The target is subunit F of a V-type ATP synthase from Bacillota.

Target sequence: MPKYKIAVIGDKDSILGFKTIGVDTYPVTSSEEALAVLKKLAASDCGVIFLTEELAGELEDVVNELNKRFLPAVVLIPNSKGTLGIGIDQIKKNVEKAIGADILFRKEG

The binder is an antibody Fv, and its starting sequences are: VH: QVQLVQSGAEVKKPGASVKVSCKAFGYTFTGFWMHWVRQAPGQGLEWVGWIMPFNGVTKYAQKFQGRVTMTRDTSISTAYMELSRLRSDDTAVYYCARLGAHLSEDHDEVWGQGTMVTVSS VL: DIQMTQSPSSVSASVGDRVTIACRASQDIKKFLNWYQQRPGKAPQLLIYAASKLASGVPSRFSGSGSGTDFTLTINSLQPEDFATYYCQQYKTWEYTFGGGTKLEIK

Modelled complex:
């Protein structure tokens, strides 16, 4: 069973807390930087890409086309919170919602 | 050094196929897209398509859909472009290129030296 | 499918001149536009990315502007090495599109 990585793209303050739960973080300051990272991750072993909402507005066409595929899934998250603003529970919930349990949390047989 | 080295020039007859190779050096081949761009003599640049080397997913320009196949062999860091049912207007220089110039940490694009494909009767 | 239209198709100019090249996209591409320079017999080289940002090593006499559908490359004080063909290229979508090119000729 292949293991896929989880990544997050966004402003530094919004994504800092993701490091503590093993998510690869990609801090960016513009939608141009975000597009470059998004396209790079699409070429990789990434299964889920979290993307802050503000950046996603500039990238709608790329995100929509990417989400037509099985992987990776692009999941939008709110901006504005530093390390303390994004809880681990909300991150787990968003991952489970976006890609289903079978890919990341497959039942041990 | 980061570079892309392409196979040599080809002369083909109409109706034949050509397969151009592009070997990557000096970077993680599976970490970046590989694009193919062609240029007929005296003409402009024309995007043919891309391949994601990690998973083999491709996208082709509509004009080439059905005639082009892009593949790769990750064990030798090599991408391939095959164009079938050649016509005289397929005569061009074919480039492979890593077009990730908008990456935040590495802005350098890498282009192969080009492969001249001549289609004549 | 996004079409990129360049104008003019060619322009004659002298060393020291200021030249402006236009590129129009058939759809809103925000700022996701590159400019390339191609000298005869050579592979293209990136000049401008994100519509206005200079690629590494590109002289400051080159500049880009615009967003949405209308974009401009400007070359101030032309040098002999600037006589080449220039291409715009959109990367907003998964399908890449080059403009038809603008050939910049001496005189």
């Amino acid at each position: 069973m292949p293991k896929y990585k989880i990544a997050v793209i966004g402003d530094k303050d919004s994504i800092l807390g993701f490091k503590t739960i093993g998510v690869d973080t990609y801090p960016v300051t513009s939608s141009e930087e975000a597009l470059a990272v998004l396209k790079k991750l699409a070429a990789s072993d990434c299964g889920v890409i979290f993307l802050t909402e503000e950046l996603a507005g500039e990238l709608e066409d790329v995100v929509n086309e990417l989400n037509k595929r099985f992987l990776p899934a692009v999941v939008l998250i709110p901006n504005s919170k530093g390390t303390l603003g994004i809880g681990i529970d909300q991150i787990k919930k968003n991952v489970e919602k976006a890609i289903g349990a079978d890919i990341l949390f497959r039942k041990e047989g | 050094q980061v570079q892309l080295v392409q196979s040599g020039a080809e002369v083909k007859k109409p109706g034949a196929s050509v397969k151009v190779s592009c070997k990557a050096f000096g970077y993680t081949f599976t970490g970046f897209w590989m694009h193919w761009v062609r240029q007929a003599p005296g003409q402009g640049l024309e995007w043919v398509g891309w391949i994601m080397p990690f998973n083999g997913v491709t996208k082709y320009a509509q004009k080439f859909q059905g005639r082009v196949t892009m593949t790769r062999d990750t064990s030798i860091s090599t991408a391939y472009m095959e164009l079938s049912r050649l016509r005289s207007d397929d005569t061009a220089v074919y480039y492979c290129a890593r077009l990730g110039a908008h990456l935040s940490e590495d802005h350098d694009e890498v282009w192969g030296q080009g492969t001249m494909v001549t289609v004549s009767s | 499918d996004i079409q990129m239209t360049q104008s003019p198709s060619s322009v004659s100019a002298s060393v020291g001149d200021r030249v402006t090249i236009a590129c129009r996209a058939s759809q809103d591409i925000k700022k996701f536009l590159n400019w390339y320079q191609q000298r005869p017999g050579k592979a293209p080289q990136l000049l401008i990315y994100a519509a206005s940002k200079l690629a590494s090593g590109v002289p400051s006499r080159f500049s880009g502007s615009g967003s949405g559908t209308d974009f401009t490359l400007t070359i101030n004080s032309l040098q002999p090495e600037d006589f080449a063909t220039y291409y715009c290229q959109q990367y907003k979508t998964w399908e890449y599109t080059f403009g038809g090119g603008t050939k910049l000729e001496i005189k």

The site covers two helical stretches of the target, Ser31 to Ala43 and Glu58 to Leu66, along with nearby loop residues. Binder residues are labelled heavy or light, and all others belong to the target. Numbering runs sequentially along each chain and follows no antibody scheme. All structures and shifts in binding are computed predictions, not measurements. Each design is compared with the reference, the best design up to that point.

## Design 1: light Phe32

Our model estimates that changing light Phe32 to Gln diminishes binding. The phenyl ring lies against target Ser31, Glu32, Leu35 and Leu59, spanning both helices. The variant cannot be placed reliably, but a polar amide is probably a poor partner for the leucines.

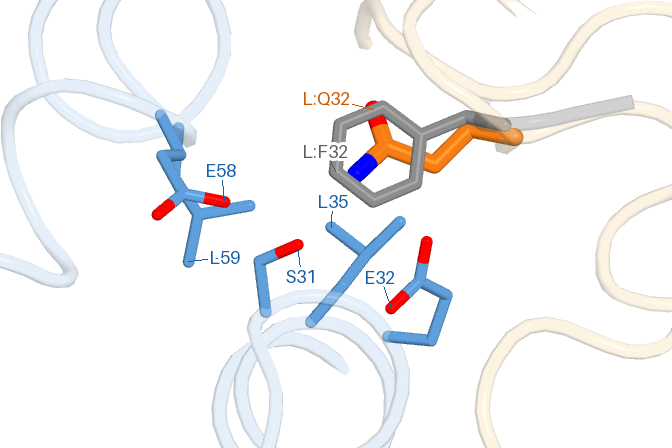
Light Phe32 (gray) to Gln (orange), with target Ser31, Glu32, Leu35, Glu58 and Leu59 in blue. These views use one predicted model apiece and draw its polar contacts as dashes; the text follows the consensus of the predictions, so the two can differ.

## Design 2: light Trp94

One would expect the light Trp94 to Glu variant to bind more weakly than the reference. The tryptophan contacts target Lys39, Ala42, Val62, Glu65 and Leu66, and hydrogen bonds to the Val62 backbone. The variant's pose is uncertain, though a carboxylate plausibly suits neither the nonpolar residues nor nearby Glu65.

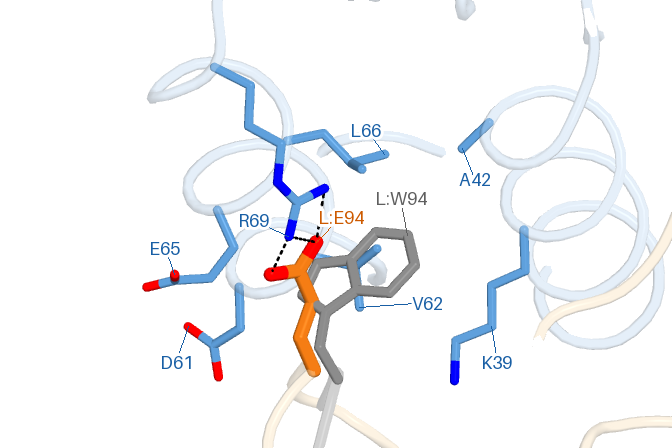
Light Trp94 to Glu, with target residues including Lys39, Val62, Glu65 and Leu66.

## Design 3: light Tyr96

The predicted outcome of light Tyr96 to Asp is a loss of target engagement. The tyrosine hydrogen bonds to target Lys39. Aspartate could in principle pair with lysine but may be too short here; there is no dependable pose to check this against.

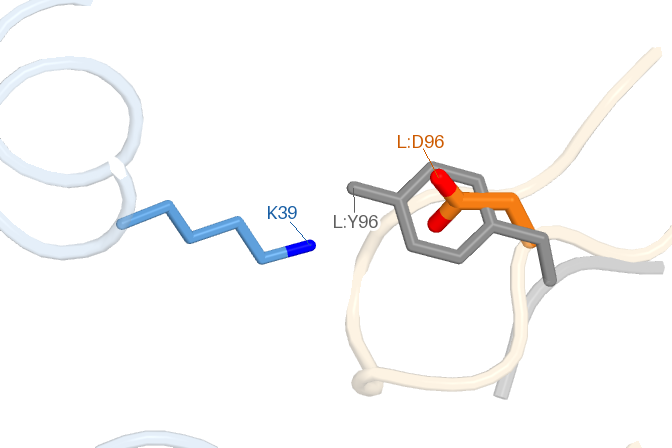
Light Tyr96 to Asp near target Lys39, with the variant overlaid on the earlier design's pose.

## Design 4: heavy Met52 and Ala101

The form combining heavy Met52 to Arg and heavy Ala101 to Tyr is predicted to perform better than the reference. The methionine simply rests against target Ala42 and Ala43, whereas arginine keeps the Ala43 contact and hydrogen bonds to the backbones of Ala42, Ser44 and Leu71. Its guanidinium group is a good donor to backbone carbonyls. The tyrosine reaches Ala36, Lys39 and Lys40, where alanine has no stable contact.

Nearby, heavy Trp33 shifts its packing from Lys39 to Ala42, heavy Phe54 meets Tyr4, and heavy Asp106 forms a salt bridge with Lys40. This design alone cannot divide the credit between the two changes. Both enter the new reference.

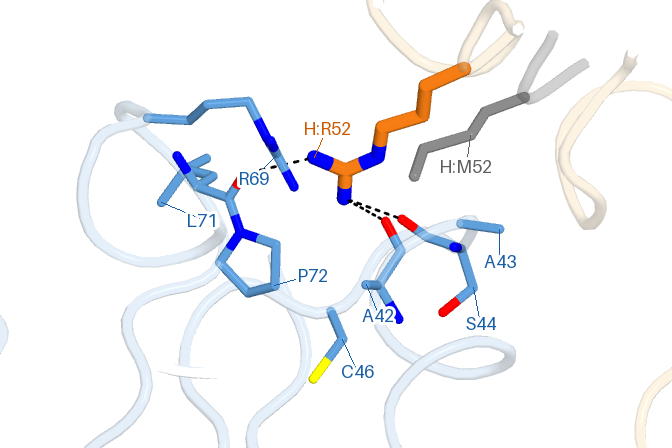
Heavy Met52 to Arg, with target residues including Ala42, Ala43, Ser44 and Leu71.

## Design 5: light Trp94

Light Trp94 to Leu is predicted to render the binder far more potent than the reference. Leucine keeps the contacts with target Val62, Glu65 and Leu66, while giving up Lys39, Ala42 and the backbone hydrogen bond. Heavy Trp33 now reaches Leu66, and the backbones of heavy Gly31 and heavy Thr58 bond to Lys40 and Arg69 respectively. Heavy Arg52 lets go of Ala43 and Ser44, and heavy Asp106 loses its salt bridge.

Given the glutamate result, this position seems to need a nonpolar side chain, and a compact one may let the Fv settle better. The leucine is carried forward.

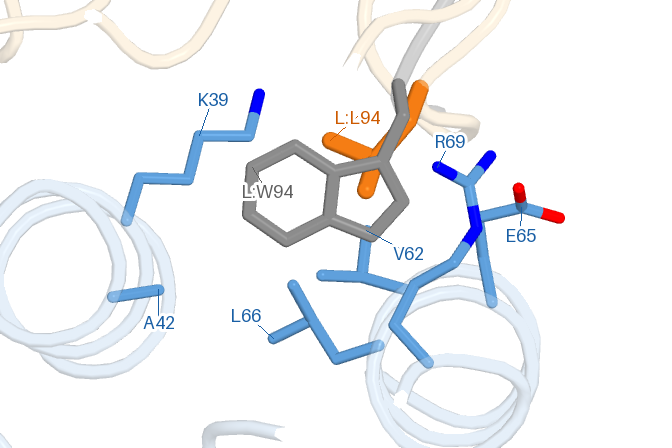
Light Trp94 to Leu, with target residues including Val62, Glu65 and Leu66.

## Design 6: heavy Leu99

Our model estimates that heavy Leu99 to Glu leaves binding about the same. Leucine has no consistent target contact. Glutamate gains a salt bridge with Lys39, but the bond from heavy Gly31 to Lys40 disappears. That loss, or the cost of stripping water from the charges, may cancel the gain. The reference stands.

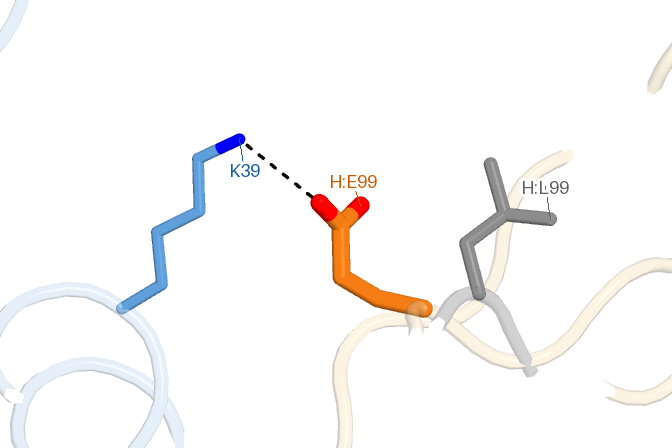
Heavy Leu99 to Glu, with target Lys39.

## Design 7: light Tyr96

One would expect the light Tyr96 to His variant to bind less tightly than the reference. Histidine only grazes target Lys39, losing the tyrosine's hydrogen bond. The backbones of light Tyr91 and light Thr93 pick up bonds to that lysine, while heavy Leu103 leaves Lys40. Together with the aspartate result, this suggests that the tyrosine's reach matters, and it stays.

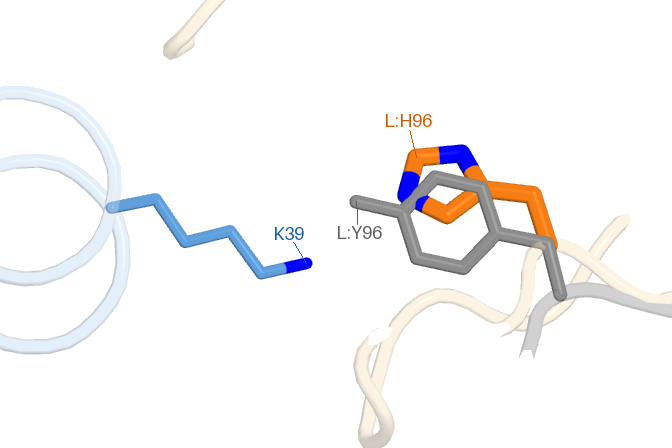
Light Tyr96 to His, with target Lys39.

## Design 8: heavy Phe32 and light Tyr91

The predicted outcome of heavy Phe32 to Tyr together with light Tyr91 to Arg is a large loss of engagement. Heavy position 32 trades packing against target Lys40 for a marginal contact with Ala43. Light position 91 trades packing against Leu35 for a bond from its backbone to Lys39.

Heavy Gly31 and heavy Leu103 also lose Lys40, and light Ala50 loses Glu32, although heavy Leu103 gains Glu33 and light Tyr96 packs against Lys39. Uncovering Leu35 and placing a positive charge near Lys39 could both hurt, but neither change is tested alone. Both are dropped.

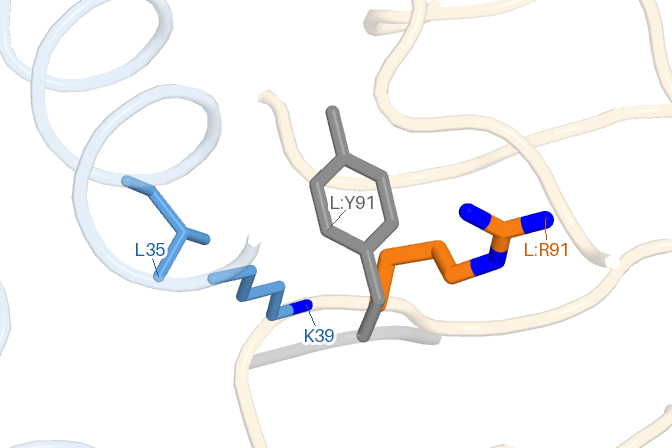
Light Tyr91 to Arg, with target Leu35 and Lys39.

## Design 9: heavy Val57

Heavy Val57 to Asp is expected to make the binder more potent than the reference. Valine leans against target Arg69; aspartate preserves that contact and adds a salt bridge. Heavy Trp50 also comes to lie against Arg69. Pairing the charge without sacrificing packing probably explains the benefit, and this design becomes the reference.

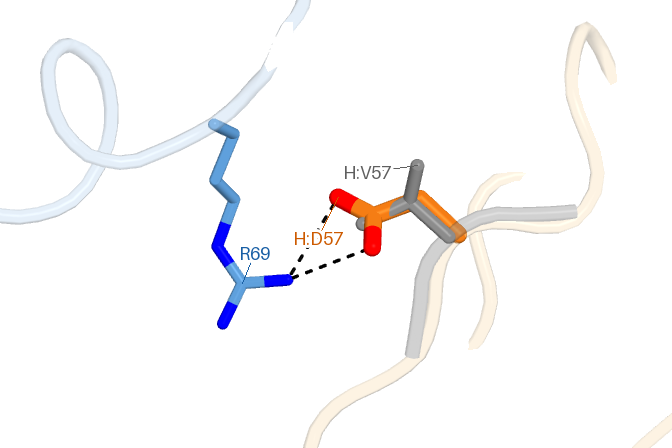
Heavy Val57 to Asp, with target Arg69.

## Design 10: heavy Gly31

Our model estimates that heavy Gly31 to Arg has little effect on binding. In this reference, the glycine only skims target Lys40, Ala43 and Ser44. Arginine makes firmer contact with Ser44 but approaches the like charge of Lys5, so the effects may offset each other. The change is not kept.

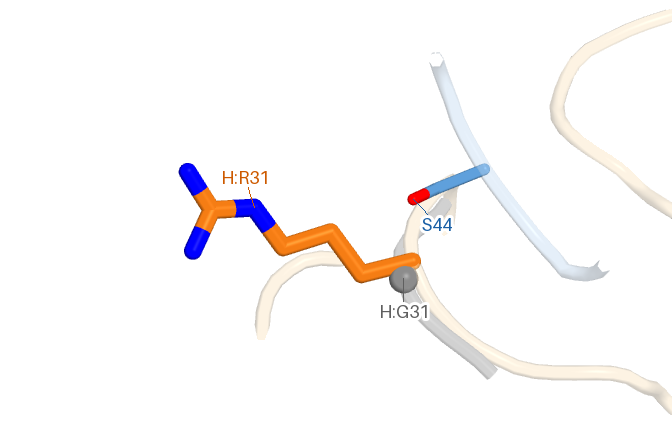
Heavy Gly31 to Arg, with target Ser44.

## Design 11: heavy Tyr101

One would expect the heavy Tyr101 to Ser variant to bind about as tightly as the reference. Tyrosine lies along target Lys39 and Lys40, while serine contacts Ala36 instead. The ring therefore appears dispensable, which hints that heavy Arg52 matters more in design 4. The reference keeps tyrosine.

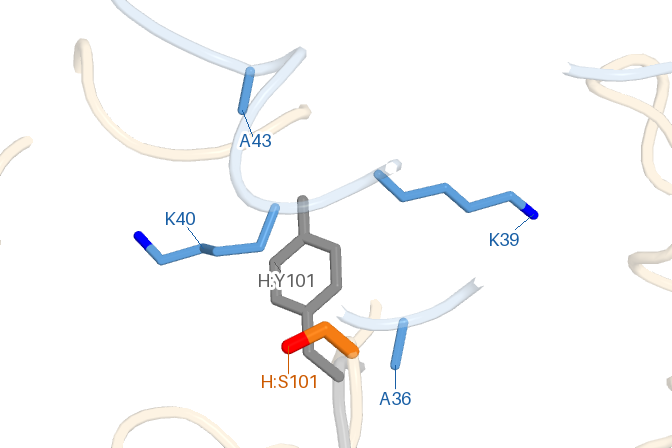
Heavy Tyr101 to Ser, with target Ala36, Lys39, Lys40 and Ala43.

## Design 12: heavy Arg52

The modelled outcome of heavy Arg52 to Phe is a large loss of engagement. Hydrogen bonds to the backbones of target Ala42 and Leu71 give way to packing against Ala42 and Ala43, much as with the starting methionine. Heavy Phe54 also loses Tyr4 and Ser44. Nonpolar bulk apparently cannot replace hydrogen bond donors at this helix end, and arginine stays.

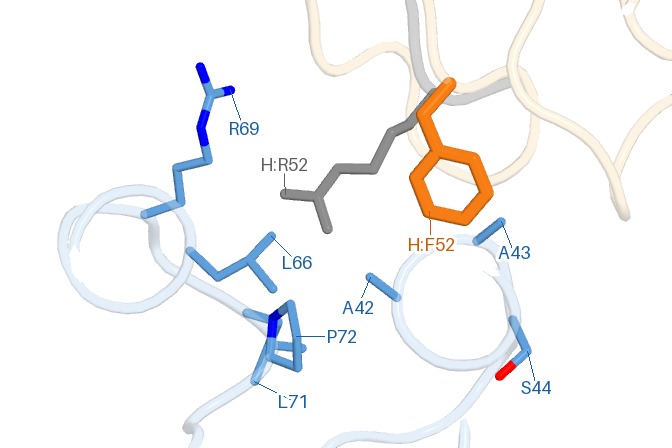
Heavy Arg52 to Phe, with target residues including Ala42, Ala43, Ser44 and Leu71.

## Design 13: heavy Phe32

Against the target, the heavy Phe32 to Trp form is predicted to perform on a par with the reference. Either ring merely brushes target Ala43, so the larger one adds no evident interaction. The reference is unchanged.

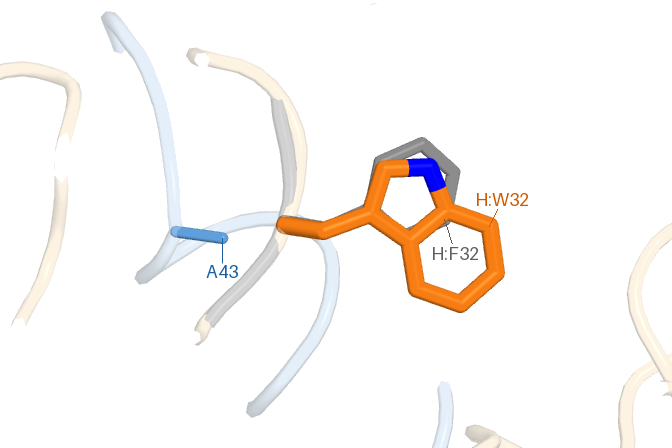
Heavy Phe32 to Trp, with target Ala43.

## Design 14: heavy Phe54 and Glu105

Heavy Phe54 to Tyr with heavy Glu105 to Asp is expected to leave the binder about equally potent. Tyrosine retains the ring's contacts with target Ser44 and Asp45 but loses Tyr4. Neither acid at heavy position 105 engages the target consistently. The pair is not adopted.

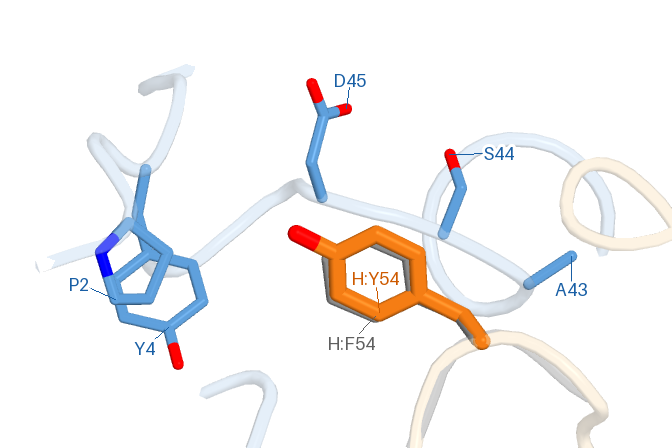
Heavy Phe54 to Tyr, with target residues including Tyr4, Ser44 and Asp45.

## Design 15: heavy Thr30

Our model estimates that heavy Thr30 to Leu does not appreciably change binding. Both residues make only glancing contact with target Ala43 and Ser44, probably too little for their polarity to matter. Threonine remains.

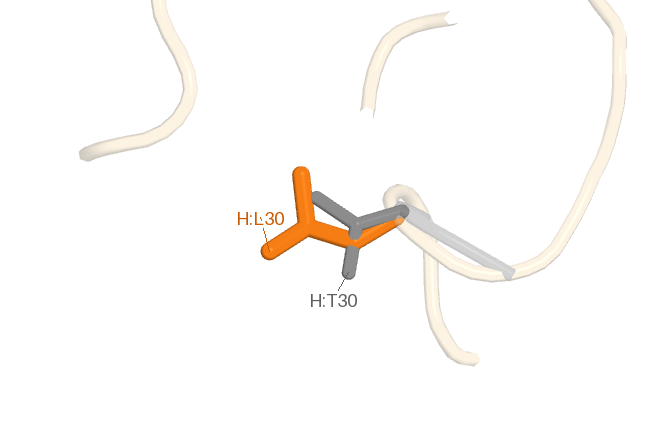
Heavy Thr30 to Leu, with no target residue near enough to be drawn.

## Design 16: heavy Tyr101

One would expect the heavy Tyr101 to Met variant to bind roughly as tightly as the reference. Methionine lies against target Lys39 and Lys40 just as tyrosine does. As with serine, the position looks tolerant, and the reference stands.

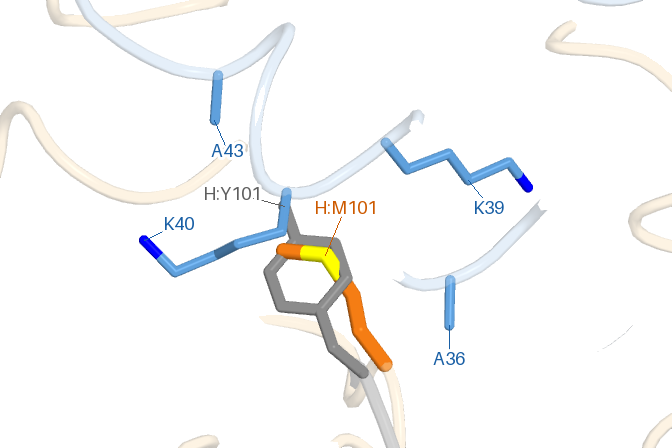
Heavy Tyr101 to Met, with target Ala36, Lys39, Lys40 and Ala43.

## Design 17: heavy Thr58

The predicted outcome of heavy Thr58 to Met is essentially no change in engagement. Both residues hydrogen bond to target Arg69 through their own backbone, which likely makes the side chain unimportant. Threonine is retained.

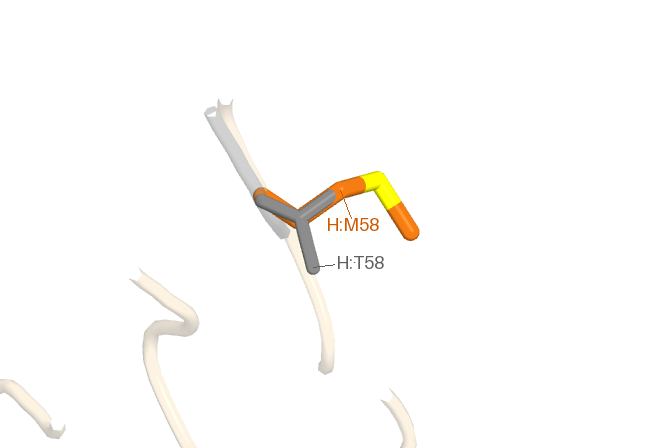
Heavy Thr58 to Met, with no target residue near enough to be drawn.

## Final design

The best overall is design 9, which is predicted to bind far better than the start. It carries heavy Met52 to Arg, heavy Val57 to Asp, heavy Ala101 to Tyr and light Trp94 to Leu.

Final sequences: VH: QVQLVQSGAEVKKPGASVKVSCKAFGYTFTGFWMHWVRQAPGQGLEWVGWIRPFNGDTKYAQKFQGRVTMTRDTSISTAYMELSRLRSDDTAVYYCARLGYHLSEDHDEVWGQGTMVTVSS VL: DIQMTQSPSSVSASVGDRVTIACRASQDIKKFLNWYQQRPGKAPQLLIYAASKLASGVPSRFSGSGSGTDFTLTINSLQPEDFATYYCQQYKTLEYTFGGGTKLEIK

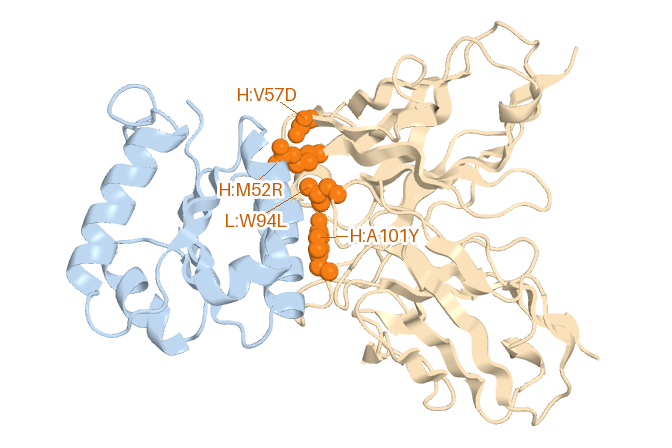
The final complex, with the target pale blue, the binder pale orange and side chains that differ from the start as orange spheres.

## What the target wants

On the light chain, the predictions favor nonpolar contact with the helices: a phenyl ring at light 32 against target Leu35 and Leu59, and leucine in preference to tryptophan at light 94 against Val62 and Leu66. They also favor tyrosine at light 96, long enough to hydrogen bond to Lys39.

On the heavy chain, they favor well-placed polar groups: arginine at heavy 52 for the backbones of Ala42 and Leu71, and aspartate at heavy 57 for Arg69. Heavy positions 30, 31, 58, 99 and 101 tolerate the single changes tried without benefit, so even an added salt bridge is no guarantee of a gain.

The predictions argue against polar replacements at light 32 or light 94, shorter side chains at light 96, and nonpolar ones at heavy 52. They also disfavor arginine at light 91 combined with tyrosine at heavy 32.